Target, a bacterial GTP cyclohydrolase: MFIIELSYIRPLDEIDFFMKAHLDFLESQYQQNRFIASGRKVPRNGGIILARADSRETIEQIVALDPFVKNKVAQATIIEFNPTMTLPGFDNLKEPACR

Starting binder, a nanobody (VHH) of 126 residues: QVQLQESGGGLVQPGGSLRLSCAASGFTFKTDAMYWVRQAPEKGLEWVSTISFYDGSTYYKDSVKGRFTVSRDNAKNTLYLQMNSLKPEDAAQYYCAKASDDGVGSLEEGTGFGYRGQGTQVTVSS

In silico complex, binder last:
């Protein structure tokens, strides 16, 4: 599994200019079962995405499609981890990435 | 298809006021950010103001901040720009705009406004 941290590097008016396109990008990835959860950081200086993919290279390719990254208003940091513990009812997070 | 129609332009003296309107159709207005942009003769397109869809945040170019107010009425699919304390440098063709679908552009460069109407002329004469 992967954590994608988006860190804003431009003012919020430039971020908000791309916000609809960014949300459309997120929805596309949710529909493909690649993104599990996402949210705005507190304070508002970026976002976090929890994702599944078959490789780090796949996640890097997906992140490059994000309008925030394409337009250089955010930078991405990718952290890979293996989920070994979950709450009851979330055991599917330990499974390999699905197609 | 996206359709945007601006109105409310005219001739005004320096220090005067105008209220622009933009009728929108062909897309889900309430879930899209809306923009005012302007163009003086033989000049590039200049971003003026933004109103967000998700929290109603407003943004302004520094030269109009405090003088212009953007608003929207989602029930009427209408965008507004209240322009107060108008100056000769505000004279331009004003456009209501929506960002291009490809998610590419720049506010500073006035690019990425792929949908806009025919515009309404604002003239400020001393």
């Amino acid at each position: 599994m992967f954590i994608i941290e988006l860190s804003y590097i431009r003012p919020l008016d430039e971020i908000d200019f791309f916000m609809k396109a960014h949300l459309d990008f997120l929805e596309s990835q949710y529909q493909q079962n690649r993104f599990i959860a996402s949210g705005r950081k507190v304070p508002r200086n970026g976002g976090i995405i929890l994702a599944r993919a078959d490789s780090r290279e796949t996640i890097e390719q997906i992140v490059a499609l994000d309008p925030f990254v394409k337009n250089k208003v955010a930078q991405a940091t990718i952290i890979e981890f293996n989920p070994t513990m979950t709450l009851p009812g979330f055991d599917n997070l330990k499974e390999p990435a699905c197609r | 298809q996206v359709q945007l129609q601006e109105s409310g332009g005219g001739l005004v003296q320096p220090g005067g006021s105008l209220r622009l309107s933009c009728a929108a159709s062909g897309f889900t207005f309430k879930t899209d950010a809306m923009y005012w942009v302007r163009q003086a003769p033989e000049k590039g397109l200049e971003w003026v103001s933004t109103i967000s869809f998700y929290d109603g945040s407003t943004y302004y170019k520094d030269s109009v901040k405090g003088r212009f107010t953007v608003s929207r009425d989602n029930a009427k699919n209408t965008l507004y720009l209240q322009m107060n304390s108008l100056k000769p440098e505000d004279a331009a063709q004003y456009y209501c705009a929506k960002a291009s679908d490809d998610g590419v552009g720049s506010l500073e460069e006035g690019t990425g406004f792929g949908y806009r109407g025919q515009g309404t002329q604002v003239t400020v004469s001393s």

The site is mostly helical. The target offers hydrophobic side chains (Leu12, Phe17, Met19, Leu23) among charged and polar ones (Asp13, Glu14, Asp16, Lys20, Asn71), with Arg40 on a strand and Arg44 in a loop. All three of the nanobody's binding loops, CDR1 to CDR3, reach this surface. Residues are numbered sequentially along each chain, without an antibody numbering scheme.

Every structure and outcome here is a computational prediction, not a measurement. Each mutant is made from, and compared with, the best design so far, called the template.

## Mutant 1: position 54

Is the Tyr54→Phe mutant worth synthesizing if my goal is tighter binding?

Prediction: No, it probably binds far worse. In CDR2, Tyr54 rests against target Asp16 and Met19 and hydrogen-bonds to Asp16 and Arg44. Phe keeps the ring but lacks the hydroxyl, and the mutant has no reliable pose, suggesting that those bonds matter in this template.

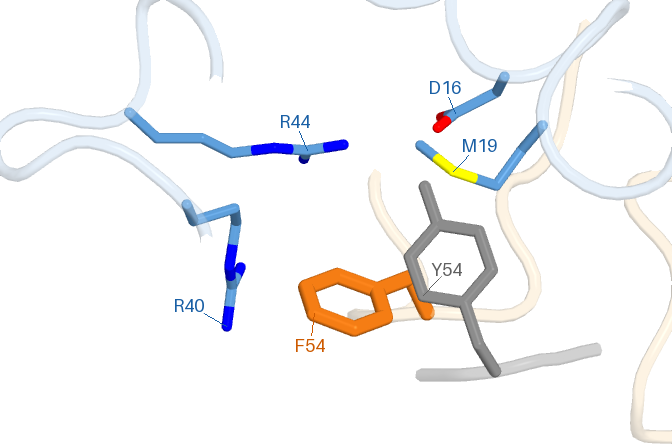
Tyr54→Phe, with the old side chain gray, the new one orange, and target Asp16, Met19, Arg40 and Arg44 blue. The close-ups each come from a single predicted structure, whose polar contacts are dashed; the text counts only contacts that most of the models share.

## Mutant 2: position 107

Does Leu107→Tyr give better predicted affinity than the template has?

Prediction: No, much poorer affinity. Leu107 in CDR3 lies against target Asp13 and Phe17. The mutant cannot be placed with confidence; a longer, rigid ring may not fit where leucine does.

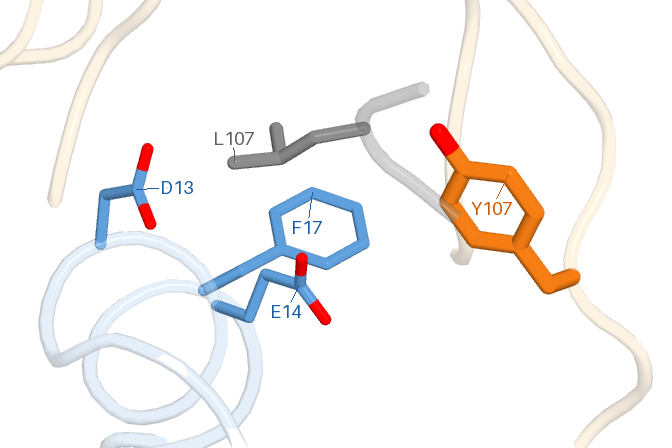
Leu107→Tyr, overlaid on the template's pose beside target Asp13, Glu14 and Phe17.

## Mutant 3: position 32

If I introduce Asp32→Tyr, what happens to binding?

Prediction: Binding decreases sharply. Asp32 in CDR1 touches target Lys20, whereas tyrosine's position is uncertain. A small acid plausibly suits this positive neighbor better than a bulky neutral ring.

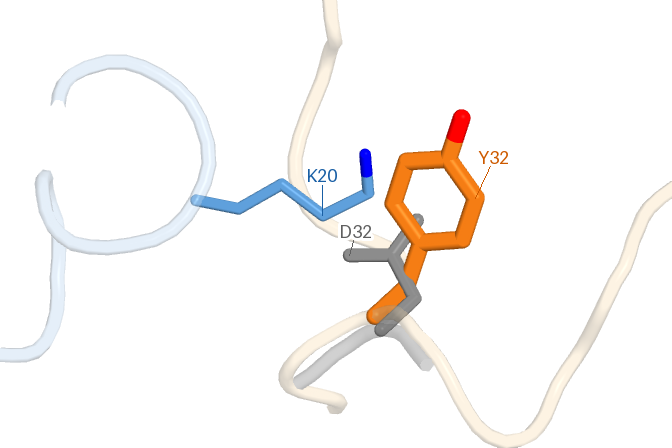
Asp32→Tyr, overlaid on the template's pose beside target Lys20.

## Mutant 4: position 103

Does Gly103→Ser improve, impair or maintain binding?

Prediction: It likely impairs binding severely. The backbone of Gly103 in CDR3 hydrogen-bonds to target Asn71, and serine yields no dependable pose. That bond may need a backbone shape that glycine adopts more easily.

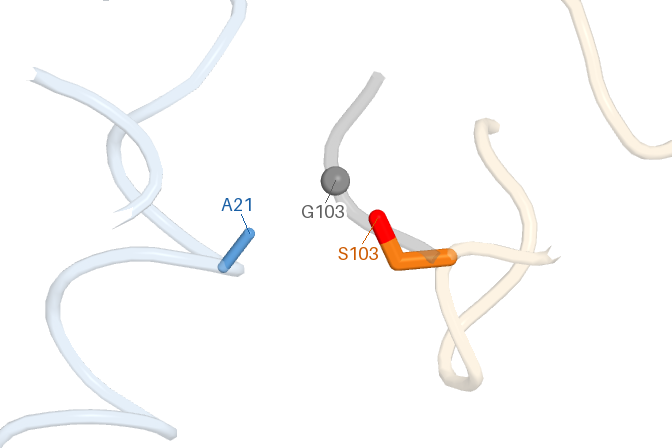
Gly103→Ser, overlaid on the template's pose beside target Ala21.

## Mutant 5: position 103

Is Gly103→Pro worth making for tighter binding?

Prediction: No, it probably binds much worse. Proline restricts the backbone that reaches target Asn71, and the docking becomes uncertain. As with serine, lost flexibility or added bulk could be responsible.

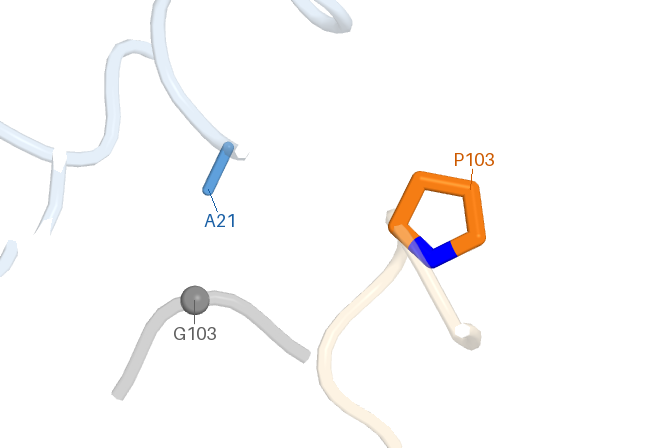
Gly103→Pro, overlaid on the template's pose beside target Ala21.

## Mutant 6: positions 54, 59 and 113

Do Tyr54→Ile, Tyr59→Asn and Phe113→Val together raise predicted affinity?

Prediction: No, affinity is poorer. Three rings disappear: Tyr54 by target Met19, Tyr59 of CDR2 by target Leu12, Asp13 and Asp16, and Phe113 of CDR3 by target Phe17. Smaller replacements probably cover less surface, but their contacts are uncertain and their effects cannot be separated.

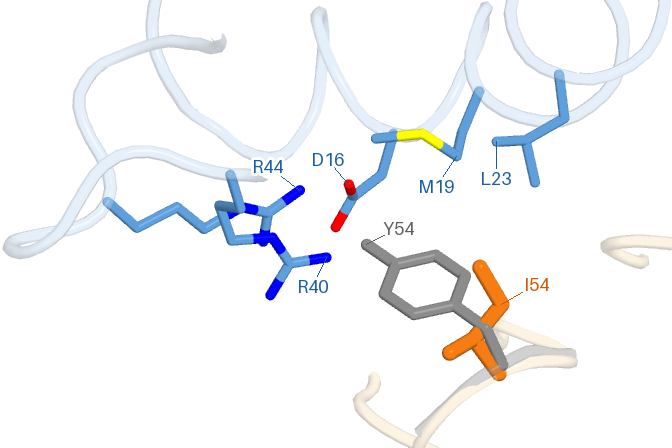
Tyr54→Ile, overlaid on the template's pose beside target Asp16, Met19, Leu23, Arg40 and Arg44.

## Mutant 7: positions 35, 59 and 107

What happens to binding if I combine Tyr35→Arg, Tyr59→Phe and Leu107→Phe?

Prediction: Binding decreases. Tyr35 in CDR1 and Leu107 both meet target Phe17, while Tyr59 hydrogen-bonds to target Asp16. No trustworthy pose emerges; the new charge, the missing hydroxyl or the extra bulk could each contribute.

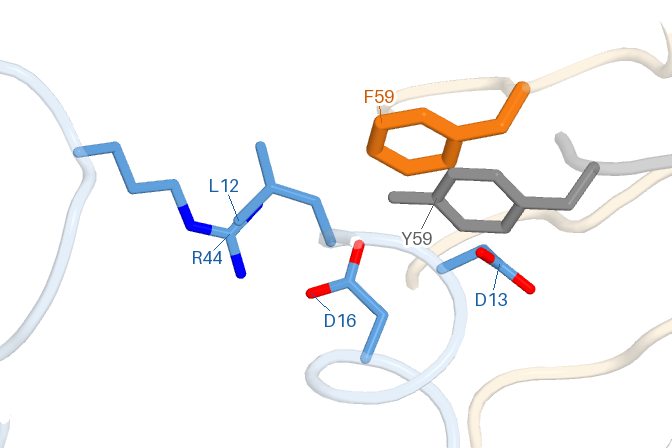
Tyr59→Phe with target Leu12, Asp13, Asp16 and Arg44.

## Mutant 8: position 106

Would Ser106→Tyr improve, impair or maintain binding?

Prediction: It likely impairs binding greatly. Ser106 in CDR3 only grazes target Phe17, so lost contact explains little. Tyrosine has no clear placement and may crowd the loop.

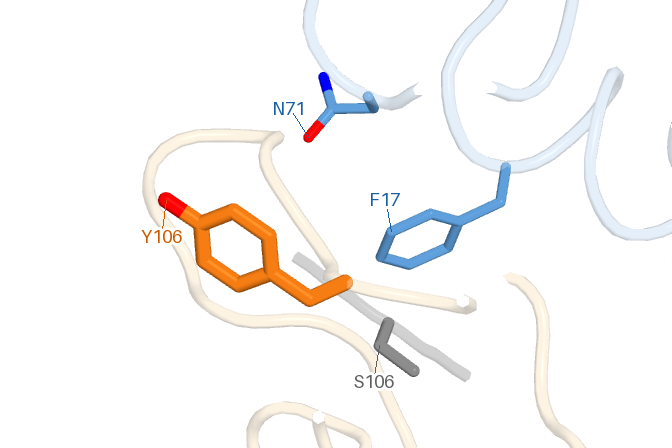
Ser106→Tyr with target Phe17 and Asn71.

## Mutant 9: positions 35, 59 and 103

Is a mutant with Tyr35→His, Tyr59→Asp and Gly103→Ala worth synthesizing?

Prediction: No, it probably binds far worse. The original residues contact target Phe17, Asp16 and Asn71 respectively, and the new contacts are unresolved. Binder Asp59 might repel target Asp13 and Asp16, although either of the other mutations could also be costly.

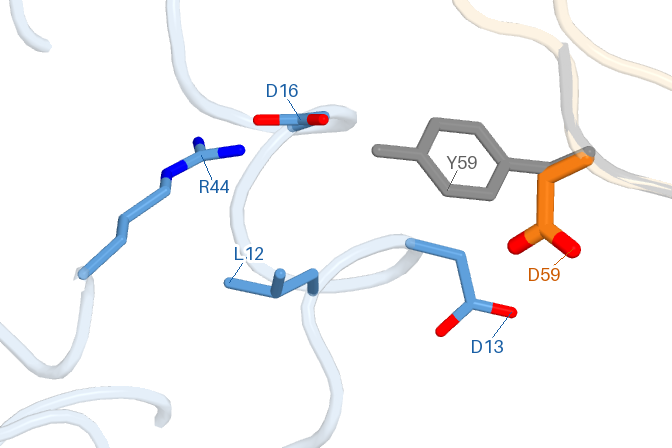
Tyr59→Asp, overlaid on the template's pose beside target Leu12, Asp13, Asp16 and Arg44.

## Mutant 10: position 59

Does Tyr59→Arg give better predicted affinity than the template has?

Prediction: Yes, better affinity. Tyr59 lies along target Leu12, Asp13 and Asp16, hydrogen-bonding to the last. Arg59 instead touches target Pro11 and Asp13 and forms salt bridges with Asp13 and Glu14, a charge match that probably explains the gain.

The pose also shifts. Binder Ala33 meets target Asp16, and binder Tyr35 hydrogen-bonds to the target backbone at Asp13 and Phe17. Binder Asp32 and Phe53 leave target Lys20, and Phe53 also leaves target Leu23. This mutant becomes the template.

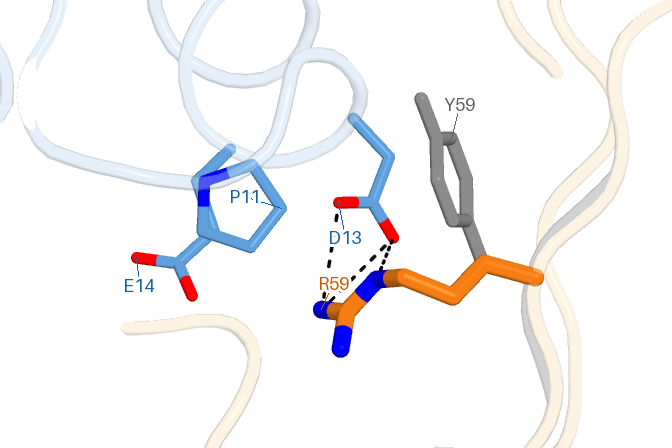
Tyr59→Arg with target Pro11, Asp13 and Glu14, the old binder overlaid on the new pose.

## Mutant 11: position 99

If I introduce Ala99→Trp, what happens to binding?

Prediction: Binding drops steeply. The methyl group of Ala99 in CDR3 already touches target Phe17. Tryptophan gives no convincing pose, probably because its double ring needs more room than exists.

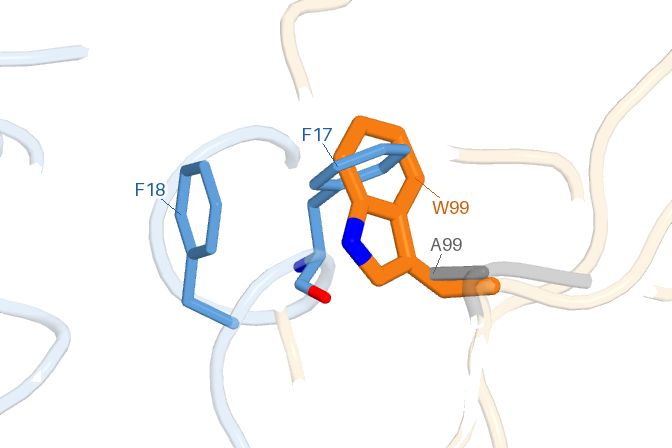
Ala99→Trp, overlaid on the template's pose beside target Phe17 and Phe18.

## Mutant 12: positions 35, 105 and 108

Do Tyr35→Arg, Gly105→Pro and Glu108→Thr together improve, impair or maintain binding?

Prediction: They likely impair it severely. Tyr35 contacts target Phe17 and bonds to the target backbone. In CDR3, Gly105 brushes target Phe17, Phe18 and Asn71, while Glu108 sits near the like charge of target Glu14. The new pose is uncertain, but losing the ring or stiffening the loop may outweigh any relief from repulsion.

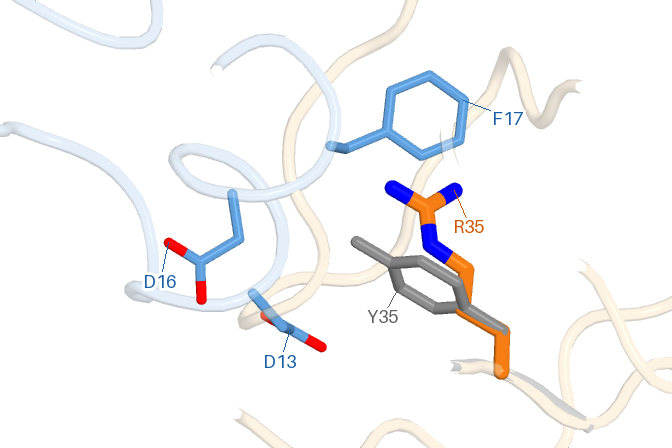
Tyr35→Arg, overlaid on the template's pose beside target Asp13, Asp16 and Phe17.

## Mutant 13: positions 33, 59 and 111

Is combining Ala33→Ser, Arg59→Tyr and Thr111→Ile worthwhile for tighter binding?

Prediction: Yes, it likely binds better. Position 59 gives up its salt bridges and regains target Leu12 and the hydrogen bond to target Asp16. Ser33 in CDR1 touches Asp16 more lightly than alanine does, and Ile111 in CDR3, like threonine, only skims target Phe17.

As the pose shifts, binder Asp32 and Phe53 return to target Lys20, and Phe53 reaches target Met19. Binder Tyr35 loses its bonds to the target backbone, and binder Thr50 loses one to target Asp13. These exchanges do not clearly explain the gain, and no single mutation can take the credit. All three carry forward into the template.

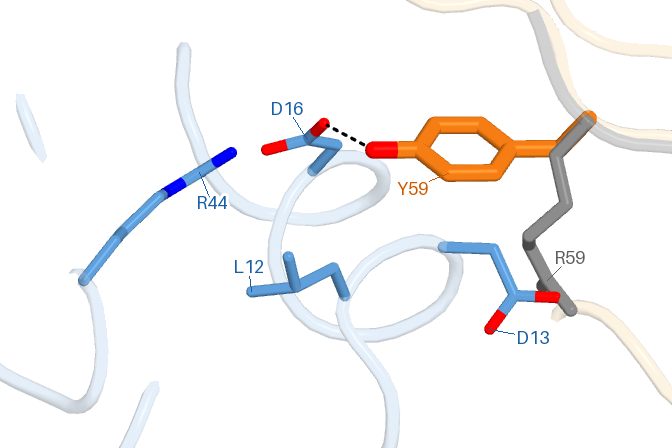
Arg59→Tyr with target Leu12, Asp13, Asp16 and Arg44, the old binder overlaid on the new pose.

## Mutant 14: position 35

Does Tyr35→Phe raise predicted affinity above the template's?

Prediction: Yes, affinity is better. Both rings rest on target Phe17, so the contacts show no cause. With the bonds to the target backbone gone, removing the hydroxyl may avoid burying an unpaired polar group. Phe35 joins the template.

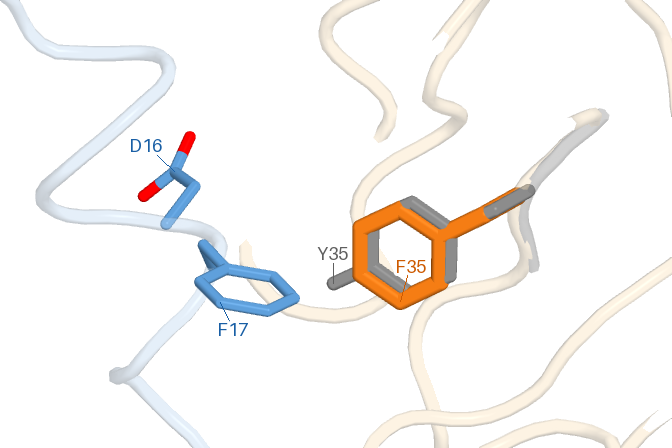
Tyr35→Phe with target Asp16 and Phe17.

## Mutant 15: position 52

What happens to binding if I introduce Ser52→His?

Prediction: Binding decreases greatly. Ser52 in CDR2 fits against target Asp16. Histidine leaves the docking in doubt, perhaps because its ring is too large for this spot beside the helix.

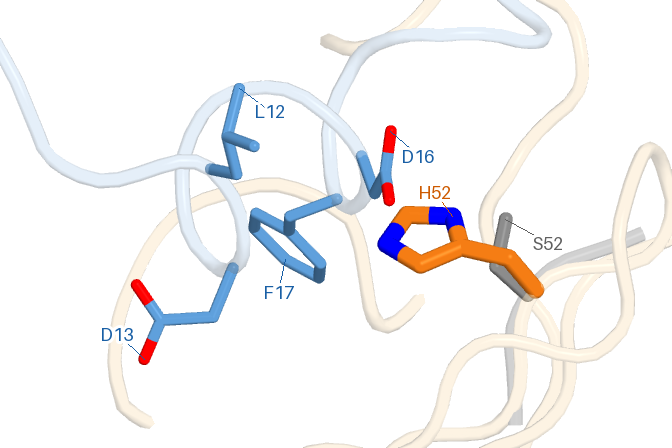
Ser52→His, overlaid on the template's pose beside target Leu12, Asp13, Asp16 and Phe17.

## Mutant 16: positions 32, 35 and 54

Would Asp32→Ile, Phe35→Arg and Tyr54→Lys together improve, impair or maintain binding?

Prediction: They likely impair it heavily. Asp32 meets target Lys20, Phe35 meets target Phe17, and Tyr54 now lies against target Met19, Arg40 and Arg44. The replacements cannot be placed reliably. Lys54 may repel the target arginines, but its effect is not isolated.

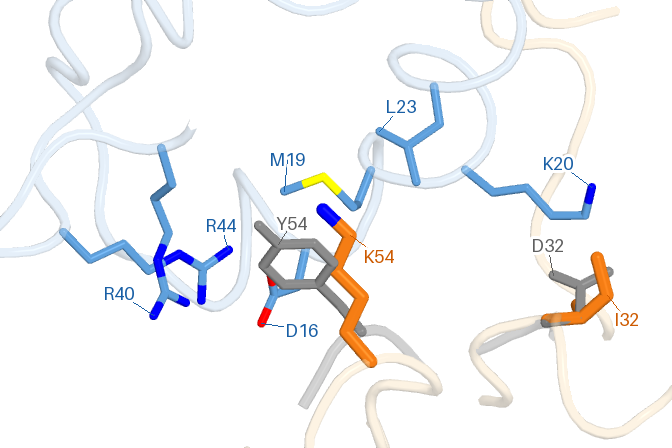
Tyr54→Lys and Asp32→Ile, overlaid on the template's pose beside target Asp16, Met19, Lys20, Leu23, Arg40 and Arg44.

## Mutant 17: position 31

Is Thr31→Asp worth synthesizing for tighter binding?

Prediction: Probably not; binding looks about unchanged. Either residue at this CDR1 position makes only glancing contact with target Lys20, so the added charge apparently contributes little. Binder Leu107 loses contact with target Glu14, at no evident cost. The template keeps Thr31.

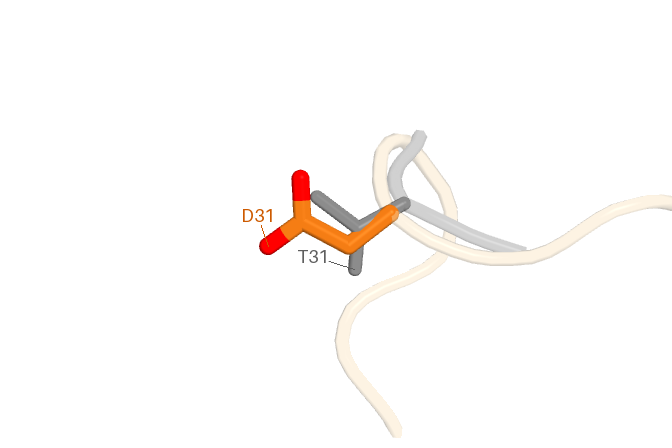
Thr31→Asp, with no target residue close enough to draw.

## Mutant 18: position 105

Does Gly105→Leu give better predicted affinity than the template has?

Prediction: No, far poorer affinity. In this template, the backbone of Gly105 in CDR3 hydrogen-bonds to target Asn71. With leucine, it is unclear how the binder sits. A bulky side chain may crowd the interface or keep the loop from taking the shape that bond needs. The template keeps Gly105.

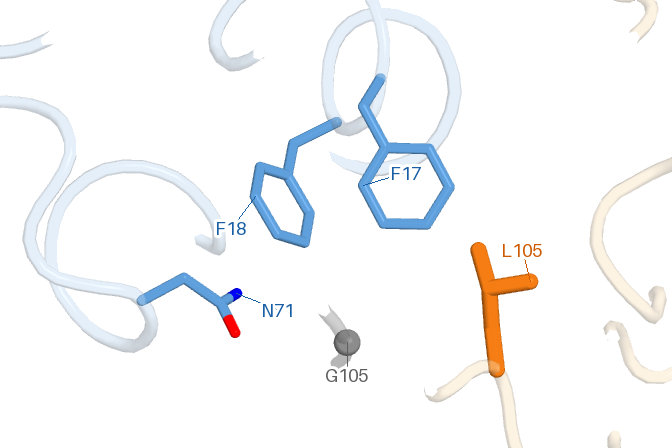
Gly105→Leu, overlaid on the template's pose beside target Phe17, Phe18 and Asn71.

## What this target wants

The best design overall is mutant 14: QVQLQESGGGLVQPGGSLRLSCAASGFTFKTDSMFWVRQAPEKGLEWVSTISFYDGSTYYKDSVKGRFTVSRDNAKNTLYLQMNSLKPEDAAQYYCAKASDDGVGSLEEGIGFGYRGQGTQVTVSS

It differs from the start by Ala33→Ser, Tyr35→Phe and Thr111→Ile, with position 59 back to tyrosine. Its predicted binding is far better than the start's, and its modelled interface is moderately confident.

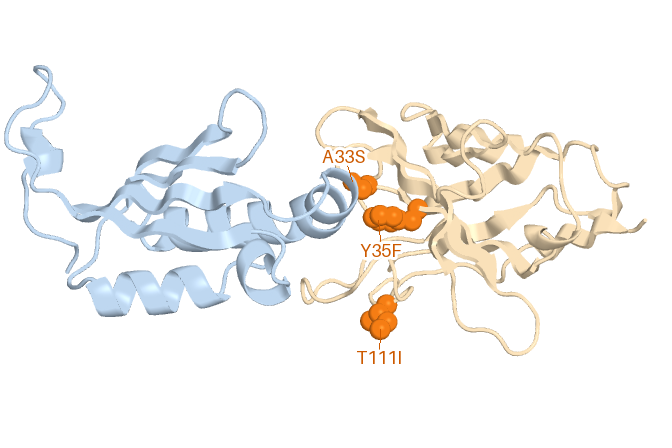
The final complex, with the target pale blue, the binder pale orange, and side chains that differ from the start as orange spheres.

The predictions favor a hydrophobic cluster around target Phe17, formed by binder Phe35, Leu107 and Phe113. In the final pose, Phe is preferred to Tyr at 35. More bulk nearby is disfavored, whether Trp at 99 or Tyr at 106 or 107. Every mutant with Arg35 also fares worse, though each carries other mutations.

In CDR2, they favor aromatic side chains: Phe53 against target Met19, Lys20 and Leu23, Tyr54 with its hydroxyl retained near target Arg44, and Tyr59 bonded to target Asp16. Binder Asp55 adds a salt bridge to target Arg44, despite lying near the like charge of Asp16. Arg59 is another way to meet the target's acidic patch. It outranks tyrosine in the starting design but is untested alongside Ser33 and Ile111, whose separate contributions are unknown.

Finally, the predictions favor keeping the binder's small contact residues: Asp32 beside target Lys20, Ser52 beside target Asp16, and Gly103 and Gly105, whose backbones hydrogen-bond to target Asn71.